# A helical minibinder against a DUF1641 protein

The target, a DUF1641 domain-containing protein from Pseudomonadaceae: MTHPENTPAPPETQELRTALEVTNDVLAILDSGQQEPQESRAALEIAQELLECMEAEITQIMELRAILVAVYRDPEATAHIKSITGAGINASHFVSKGLEVMALMFKEELVALEQPELAVGLVDGQGGAV

The starting binder, 90 residues long: MDENKRLKVKLIVITAFEAFIEITSLALDYLIKLIEEAIELLSSSDDSDDEDDEKVDKEVDKMNDAFQEEFMEKFEEILKDYKKIKKELR

The two are predicted to dock like this:
Amino acid sequence: MTHPENTPAPPETQELRTALEVTNDVLAILDSGQQEPQESRAALEIAQELLECMEAEITQIMELRAILVAVYRDPEATAHIKSITGAGINASHFVSKGLEVMALMFKEELVALEQPELAVGLVDGQGGAV
Amino acid sequence: MDENKRLKVKLIVITAFEAFIEITSLALDYLIKLIEEAIELLSSSDDSDDEDDEKVDKEVDKMNDAFQEEFMEKFEEILKDYKKIKKELR
């Protein structure tokens, strides 16, 4: 049996494969029932990797949107090309905004779980009371 | 890691992955439909631009409205479910 040469996935699916592997790794640690500090730190670090995959996807979507904007603004673009690229620009905007909001929210939640004493002070809004 | 923190991290990971998959799937499905529409228009042998142009614009507008509605429903559902479960994990 030869080792399969399917390691290089198509570029559009690489982020999904990475996100799946990271998710499975975190869930395996969390489902093991281990409560050791070393395992807790590893699970939090791997969860941050998943959020980095989301941020990489946001970056790719924003790059696609910039390409669509360039096509949309081309003076040689037909009405059909402008209509289709305009719809793609809208879709890219909604997707990137949604992912950005979720990634930011989850990153803040993970930080609060990692540093609960600091998070309490920050949440008060007057944490430094002069 | 104590049990409550463990469950909260698990919730974040599952929700983030679900959002990643579902939102990316919606975007790909929509982009594929836009590409199919473009290919159909380019494959037309008709040089006319009157009725076909208005038909294309209406179709793309309808597709865009459907995508926006579907995206917002999915996005809000994911967040609503996340916040509900998180509140129960006190």
């Amino acid at each position: 049996m030869t080792h399969p040469e399917n390691t290089p996935a198509p570029p559009e699916t690489q982020e999904l494969r990475t996100a799946l592997e990271v998710t499975n790794d975190v869930l395996a640690i969390l489902d093991s029932g281990q409560q050791e500090p070393q395992e807790s730190r590893a699970a939090l670090e791997i969860a941050q990797e998943l959020l980095e995959c989301m941020e990489a996807e946001i970056t790719q979507i924003m790059e696609l949107r910039a390409i669509l904007v360039a096509v949309y603004r081309d003076p040689e673009a037909t009405a059909h090309i402008k209509s289709i690229t305009g719809a793609g620009i809208n879709a890219s905007h909604f997707v990137s905004k949604g992912l950005e909001v979720m990634a930011l929210m989850f990153k803040e939640e993970l930080v609060a779980l990692e540093q609960p004493e600091l998070a309490v002070g920050l949440v008060d809004g007057q944490g430094g009371a002069v | 890691m104590d049990e409550n923190k463990r469950l909260k991290v698990k919730l974040i990971v599952i929700t983030a992955f679900e959002a990643f998959i579902e939102i990316t799937s919606l975007a790909l499905d929509y982009l594929i439909k836009l590409i199919e529409e473009a290919i159909e228009l380019l494959s037309s042998s008709d040089d006319s631009d009157d009725e076909d142009d208005e038909k294309v614009d209406k179709e793309v507008d309808k597709m865009n409205d459907a995508f926006q509605e579907e995206f917002m429903e999915k996005f809000e559902e994911i967040l609503k479910d996340y916040k509900k479960i998180k509140k129960e994990l006190r």

The site is helical and largely hydrophobic. The binder's first helix lies against target residues including Leu30, Leu50, Met54 and Phe106, while its second follows the target from His80 past Phe94 and Met102 to Glu109. The structures and binding effects here, however plausible, are only predictions, with nothing measured. Each variant changes the binder and is compared with its parent, the best design so far.

## Along the two helices

The first variant combines p.Thr24Val and p.Leu41Val. Thr24 only grazes target Glu57, and Leu41 rests on target His80. Versus the parent, the pair is predicted to bind far worse. Val24 has no stable partner, while Val41 still reaches His80. Valine is a modest helix former, which may matter where it replaces leucine, but the contacts hardly explain so large a drop.

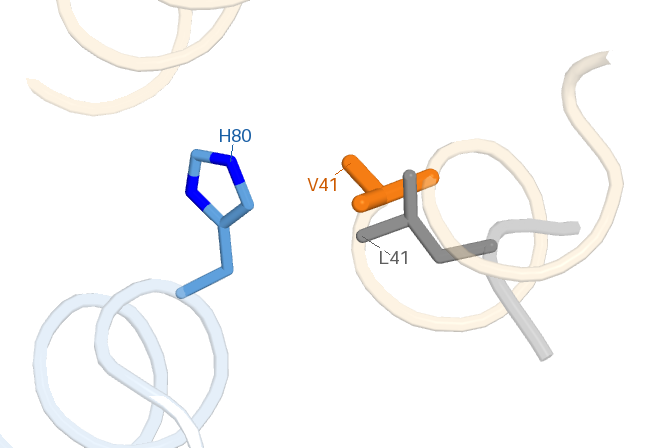
The p.Leu41Val change beside target His80, with the old side chain gray, the new one orange and target residues blue. The close-ups each come from a single predicted structure, whose polar contacts are dashed; only those that persist from model to model count as bonds in the text.

Next come p.Ile12Leu and p.Tyr30Arg. Ile12 sits against target Phe106 and Leu110, and Tyr30 covers target Ala87 and Ala91. As a result of these changes, much predicted affinity is lost. The binder can no longer be placed reliably. A charge facing two alanines could be costly, though either change may be responsible.

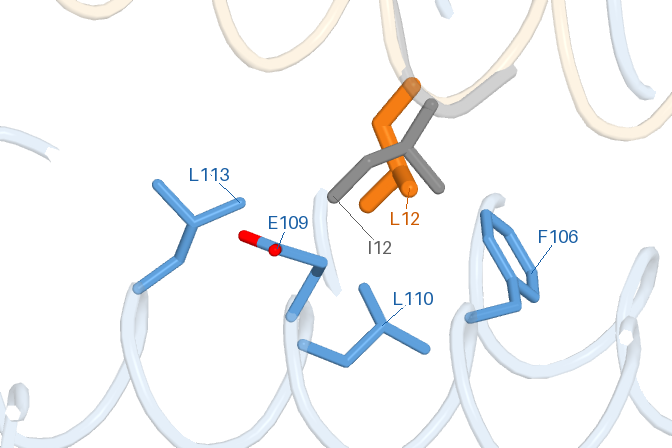
The p.Ile12Leu change with target Phe106, Leu110 and Leu113.

In p.Met1Asn with p.Phe17Trp, the original methionine touches target Ser40 and Leu44, and the phenylalanine meets target Ala19, Leu20 and Thr23. Under this pair, modelled binding is worse. Trp17 keeps the same partners, but Asn1 holds nothing steadily, so the loosened terminus may contribute.

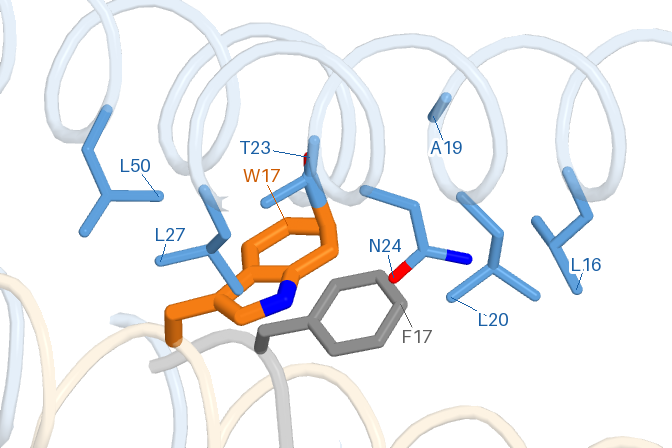
The p.Phe17Trp change near target Ala19, Leu20 and Thr23.

The following variant carries p.Glu3Ala and p.Tyr82His. Glu3 has no lasting contact, whereas Tyr82 lies on target Met105, Phe106 and Glu109 and hydrogen-bonds to the glutamate. The calculation suggests poorer binding. Ala3 brushes target Gln35, and His82 keeps the hydrogen bond and both hydrophobic partners, but the binder shifts. The smaller, more polar ring may fill this spot less well.

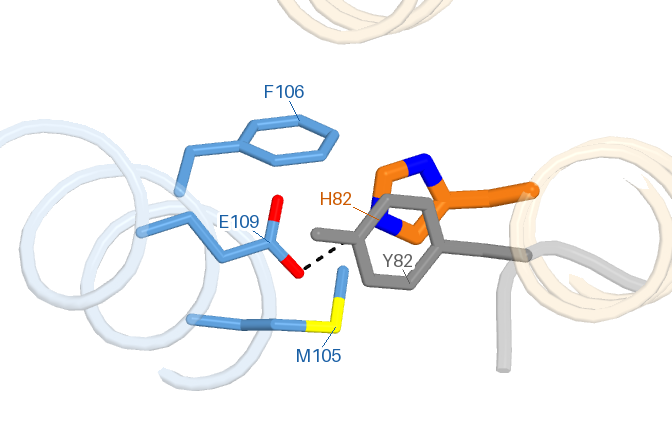
The p.Tyr82His change against target Met105, Phe106 and Glu109.

Now take p.Ile14Met and p.Asn64Asp. Ile14 contacts target Leu27, and Asn64 just reaches target Ala87 and Asn90. Together the changes are about neutral for predicted binding, so the parent stays. Met14 keeps Leu27, while Asp64 settles on Ala87 and hydrogen-bonds to Asn90. The cost of desolvating a carboxylate may offset that bond.

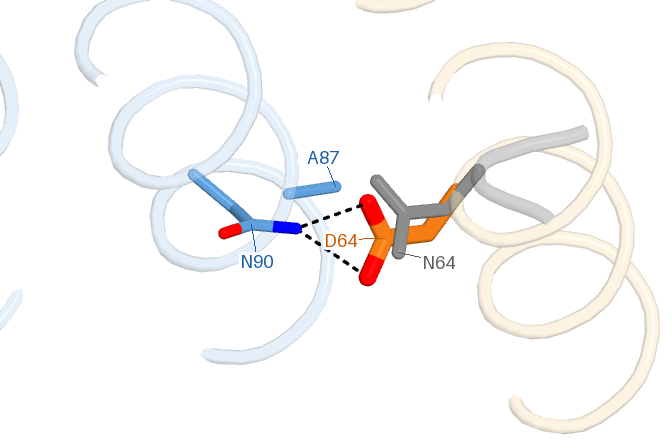
The p.Asn64Asp change beside target Ala87 and Asn90.

## The binder's amino-terminal end

Here p.Lys10Glu accompanies p.Tyr30Val. Lys10 lies across target Leu27 and Leu30 and forms a salt bridge with target Asp31; Tyr30 covers the two target alanines. Versus the parent, this variant is expected to bind far worse. No dependable pose emerges. Repulsion between Glu10 and target Asp31 is a reasonable suspect, but cannot be separated from removing the tyrosine.

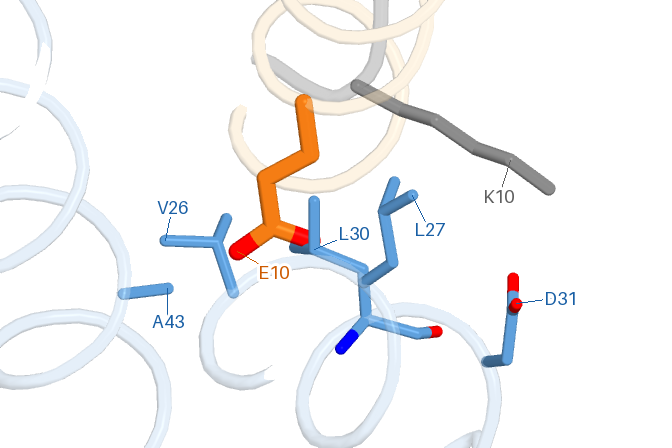
The p.Lys10Glu change near target Leu27, Leu30 and Asp31, with the variant laid onto the parent's pose.

With p.Arg6Tyr and p.Asn64Ser, we replace an arginine resting on target Leu30 and the asparagine skimming target Ala87 and Asn90. As a result, computed affinity is lost. Tyr6 hydrogen-bonds to target Glu39 and touches target Ser40 and Ala43, while Ser64 remains marginal. Binder Met1 lets go of Ser40, so the new contacts may come at the expense of old ones.

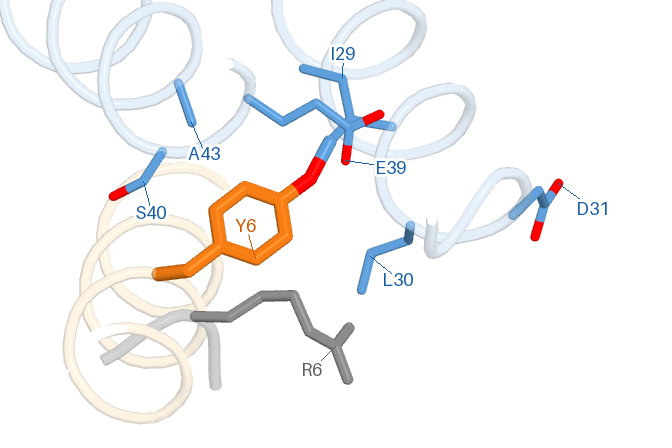
The p.Arg6Tyr change among target Leu30, Glu39, Ser40 and Ala43.

The next pair is p.Met1Phe and p.Leu79Lys. Met1 touches target Ser40 and Leu44, and Leu79 sits on target Met102 and Met105. Under these changes, predicted binding is far worse. Phe1 retains only its packing against Ser40, and Lys79 finds no steady partner. Lysine probably suits the methionine patch poorly, although the terminus may share the blame.

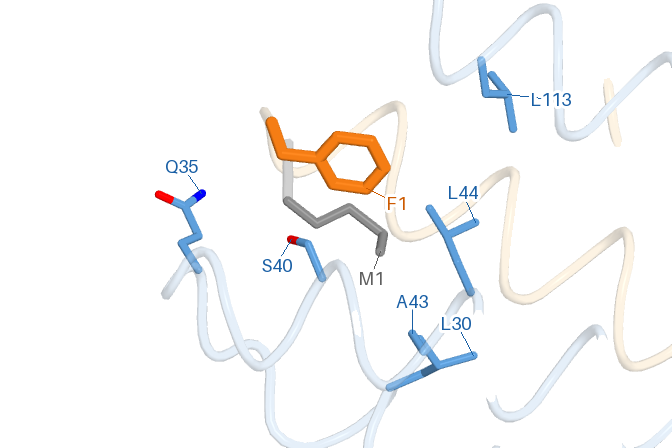
The p.Met1Phe change near target Ser40 and Leu44.

## The central surface and its flanks

Consider p.Phe20Leu with p.Phe75Tyr. Phe20 contacts target Glu15, Leu16, Ala19, Met54 and Glu57; Phe75 lies over target Gly98, Val101 and Met102. Modelling suggests better binding, and both changes pass into the parent. Binder Leu20 keeps target Leu16, Met54 and Glu57. Tyr75 stays on Gly98 and Met102 and adds a hydrogen bond to the glycine's backbone, which has no side chain to shield it. That bond, an easier fit for leucine, or both could explain the gain.

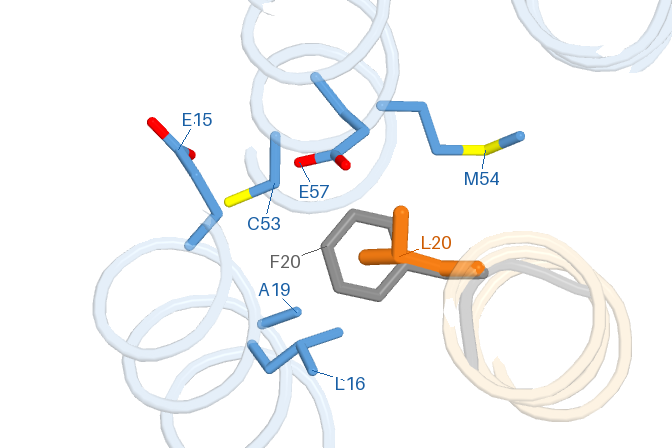
The p.Phe20Leu change with target Leu16, Met54 and Glu57.

On its own, p.Lys86Tyr replaces a lysine salt-bridged to target Glu109. The change is roughly neutral for predicted binding and is not kept. Tyr86 both leans on Glu109 and hydrogen-bonds to it, apparently an even trade.

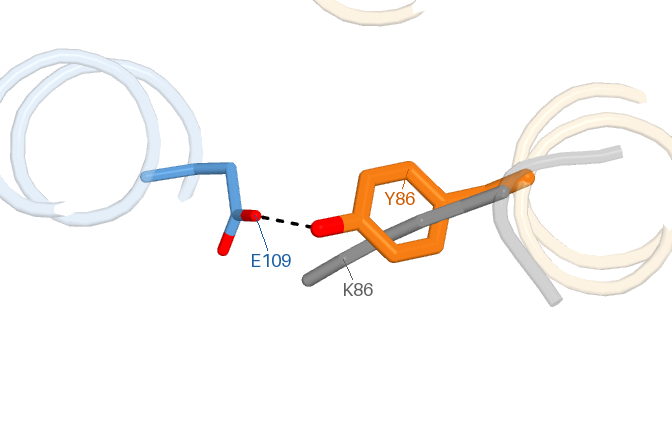
The p.Lys86Tyr change beside target Glu109.

Another single change, p.Tyr30Leu, removes a ring that now rests on target Ala91 alone. Versus the parent, it is predicted to bind about equally well, and tyrosine stays. The leucine scarcely reaches Ala91, suggesting that this contact contributes little in this parent.

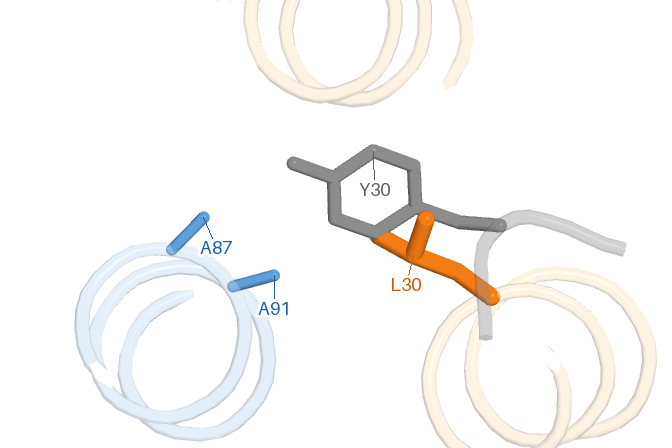
The p.Tyr30Leu change near target Ala87 and Ala91.

Then p.Lys10Phe is paired with p.Tyr30Val. Lys10 still engages target Leu27, Leu30 and Asp31, and Tyr30 meets target Ala91. As a result of the pair, expected affinity falls. Phe10 contacts target Ala43 instead, Val30 only brushes Ala91, and binder Arg6 and Val9 leave target Leu30. Weaker packing around that leucine is one possible cause.

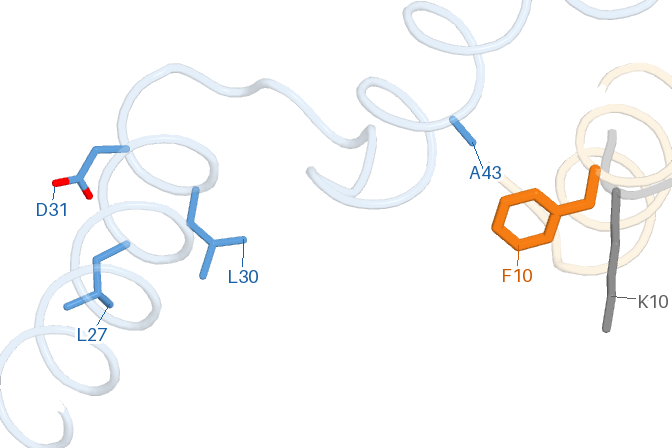
The p.Lys10Phe change among target Leu27, Leu30, Asp31 and Ala43.

On the second helix, p.Asp53Ile and p.Gln68Lys alter residues touching target Ala79 and Phe94, respectively. Under these changes, computed binding is better, and both are carried forward. Ile53 stays on Ala79, while Lys68 keeps Phe94 and hydrogen-bonds to target Asn90. Nearby, binder Asn64 bonds to the backbone of target Ala87, and binder Met72 joins in at Phe94. Isoleucine plausibly suits an alanine neighbour, and lysine offers a nonpolar stem with a polar tip, but neither is tested alone.

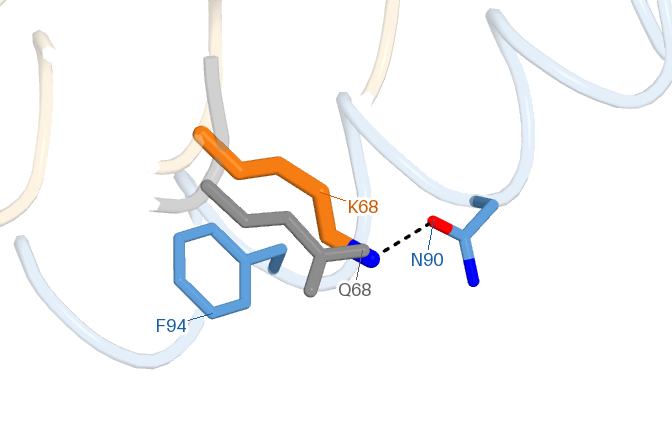
The p.Gln68Lys change beside target Asn90 and Phe94.

Back on the first helix, p.Ala16Leu enlarges a side chain that touches target Leu50 and Phe106. The prediction points to better binding, making this the new parent. Binder Leu16 keeps both partners and adds target Leu51 and Met54, probably filling hydrophobic space that a methyl group leaves open. The gain comes even though binder Lys10 loses its salt bridge to target Asp31.

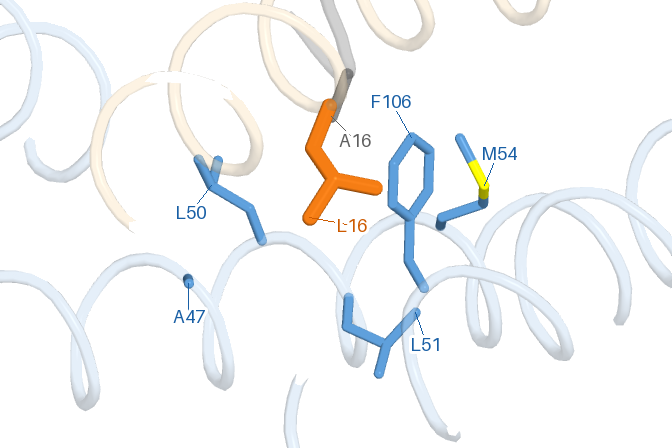
The p.Ala16Leu change among target Leu50, Leu51, Met54 and Phe106.

## The connecting loop and the first helix

In the loop between the helices, p.Ser48Asn changes a residue with no regular target contact. The change is essentially neutral for modelled binding and is not adopted. Asn48 is equally unengaged, presumably because it lies too far from the target.

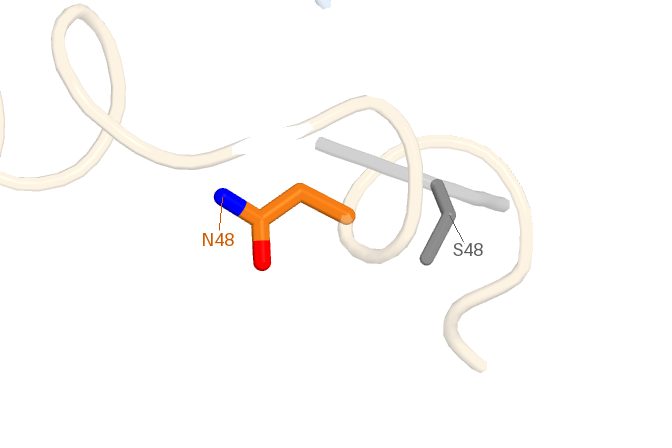
The p.Ser48Asn change, with the parent laid onto the new pose and no target residue near enough to draw.

Next, p.Ile12Pro joins p.Leu31Phe. Ile12 contacts target Phe106 and Leu110, while Leu31 nestles among target Ile61, Leu64, Gly88 and Ser92. Versus the parent, the variant is predicted to bind far worse. The binder moves, leaving Pro12 against target Glu109 and Phe31 against target Ala91 and Ser92. Proline may distort the helix, and the ring may be too bulky for the leucine's niche; either could displace the binder.

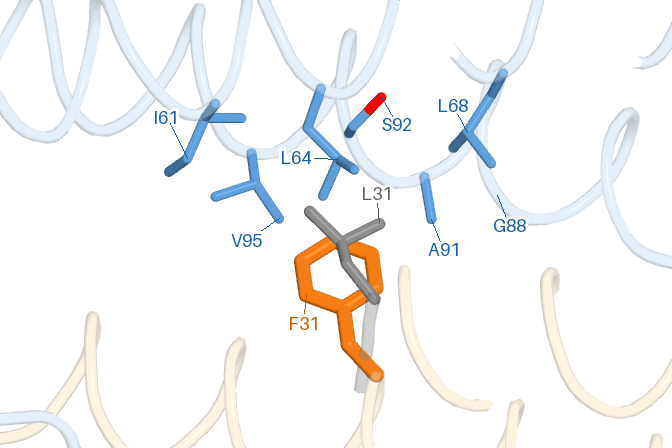
The p.Leu31Phe change among target Ile61, Leu64, Gly88, Ala91 and Ser92.

The p.Tyr30Phe change takes the hydroxyl off the ring lying on target Ala91. The calculation suggests poorer binding. Phe30 keeps that contact, while binder Leu28 and Leu31 both lose target Ile61. The local contacts do not explain this, and since leucine is tolerated here in an earlier parent, we cannot call the hydroxyl essential.

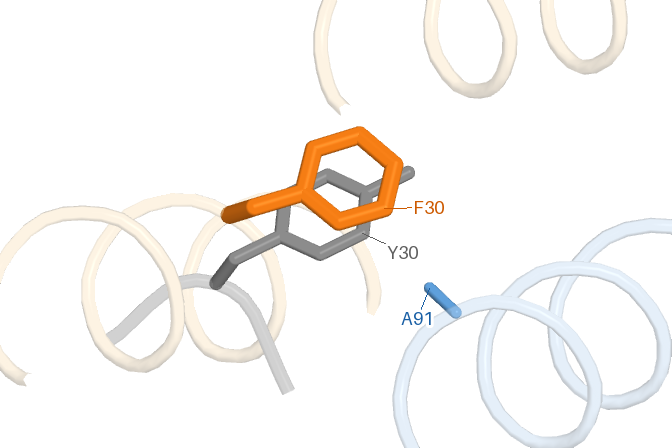
The p.Tyr30Phe change beside target Ala91.

## The whole interface

The best design carries p.Ala16Leu, p.Phe20Leu, p.Asp53Ile, p.Gln68Lys and p.Phe75Tyr. It is predicted to bind far better than the starting binder, with a confidently modelled interface.

Its sequence: MDENKRLKVKLIVITLFEALIEITSLALDYLIKLIEEAIELLSSSDDSDDEDIEKVDKEVDKMNDAFKEEFMEKYEEILKDYKKIKKELR

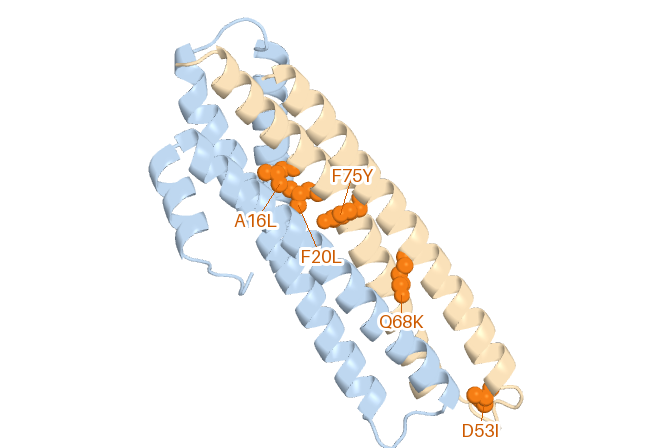
The final complex, with the target pale blue, the binder pale orange and side chains that differ from the start as orange spheres.

The predictions favor a continuous hydrophobic face on the binder's first helix. Leucine at position 16, reaching target Leu50, Leu51, Met54 and Phe106, is the one gain traced to a single change. The best design surrounds it with aliphatic residues: Ile12 against target Phe106 and Leu110, Leu20 against target Leu50, Cys53 and Met54, and, farther along, Leu31 against target Ile61 and Leu64.

On the second helix, they favor side chains that both pack and hydrogen-bond: Lys68 at target Phe94 and Asn90, Tyr75 at target Gly98, and Tyr82 at target Phe106 and Glu109. Nonpolar Ile53 and Leu79 accompany them, though the evidence for all five comes from paired changes. Binder positions 48 and 86 tolerate the replacements tried, while tyrosine remains the safest choice at 30.

With the same caution about pairs, the predictions argue against proline in the first helix, a bulky ring at binder position 31, an acid at 10, and positive charges at 30 or 79, where the target presents a nonpolar surface.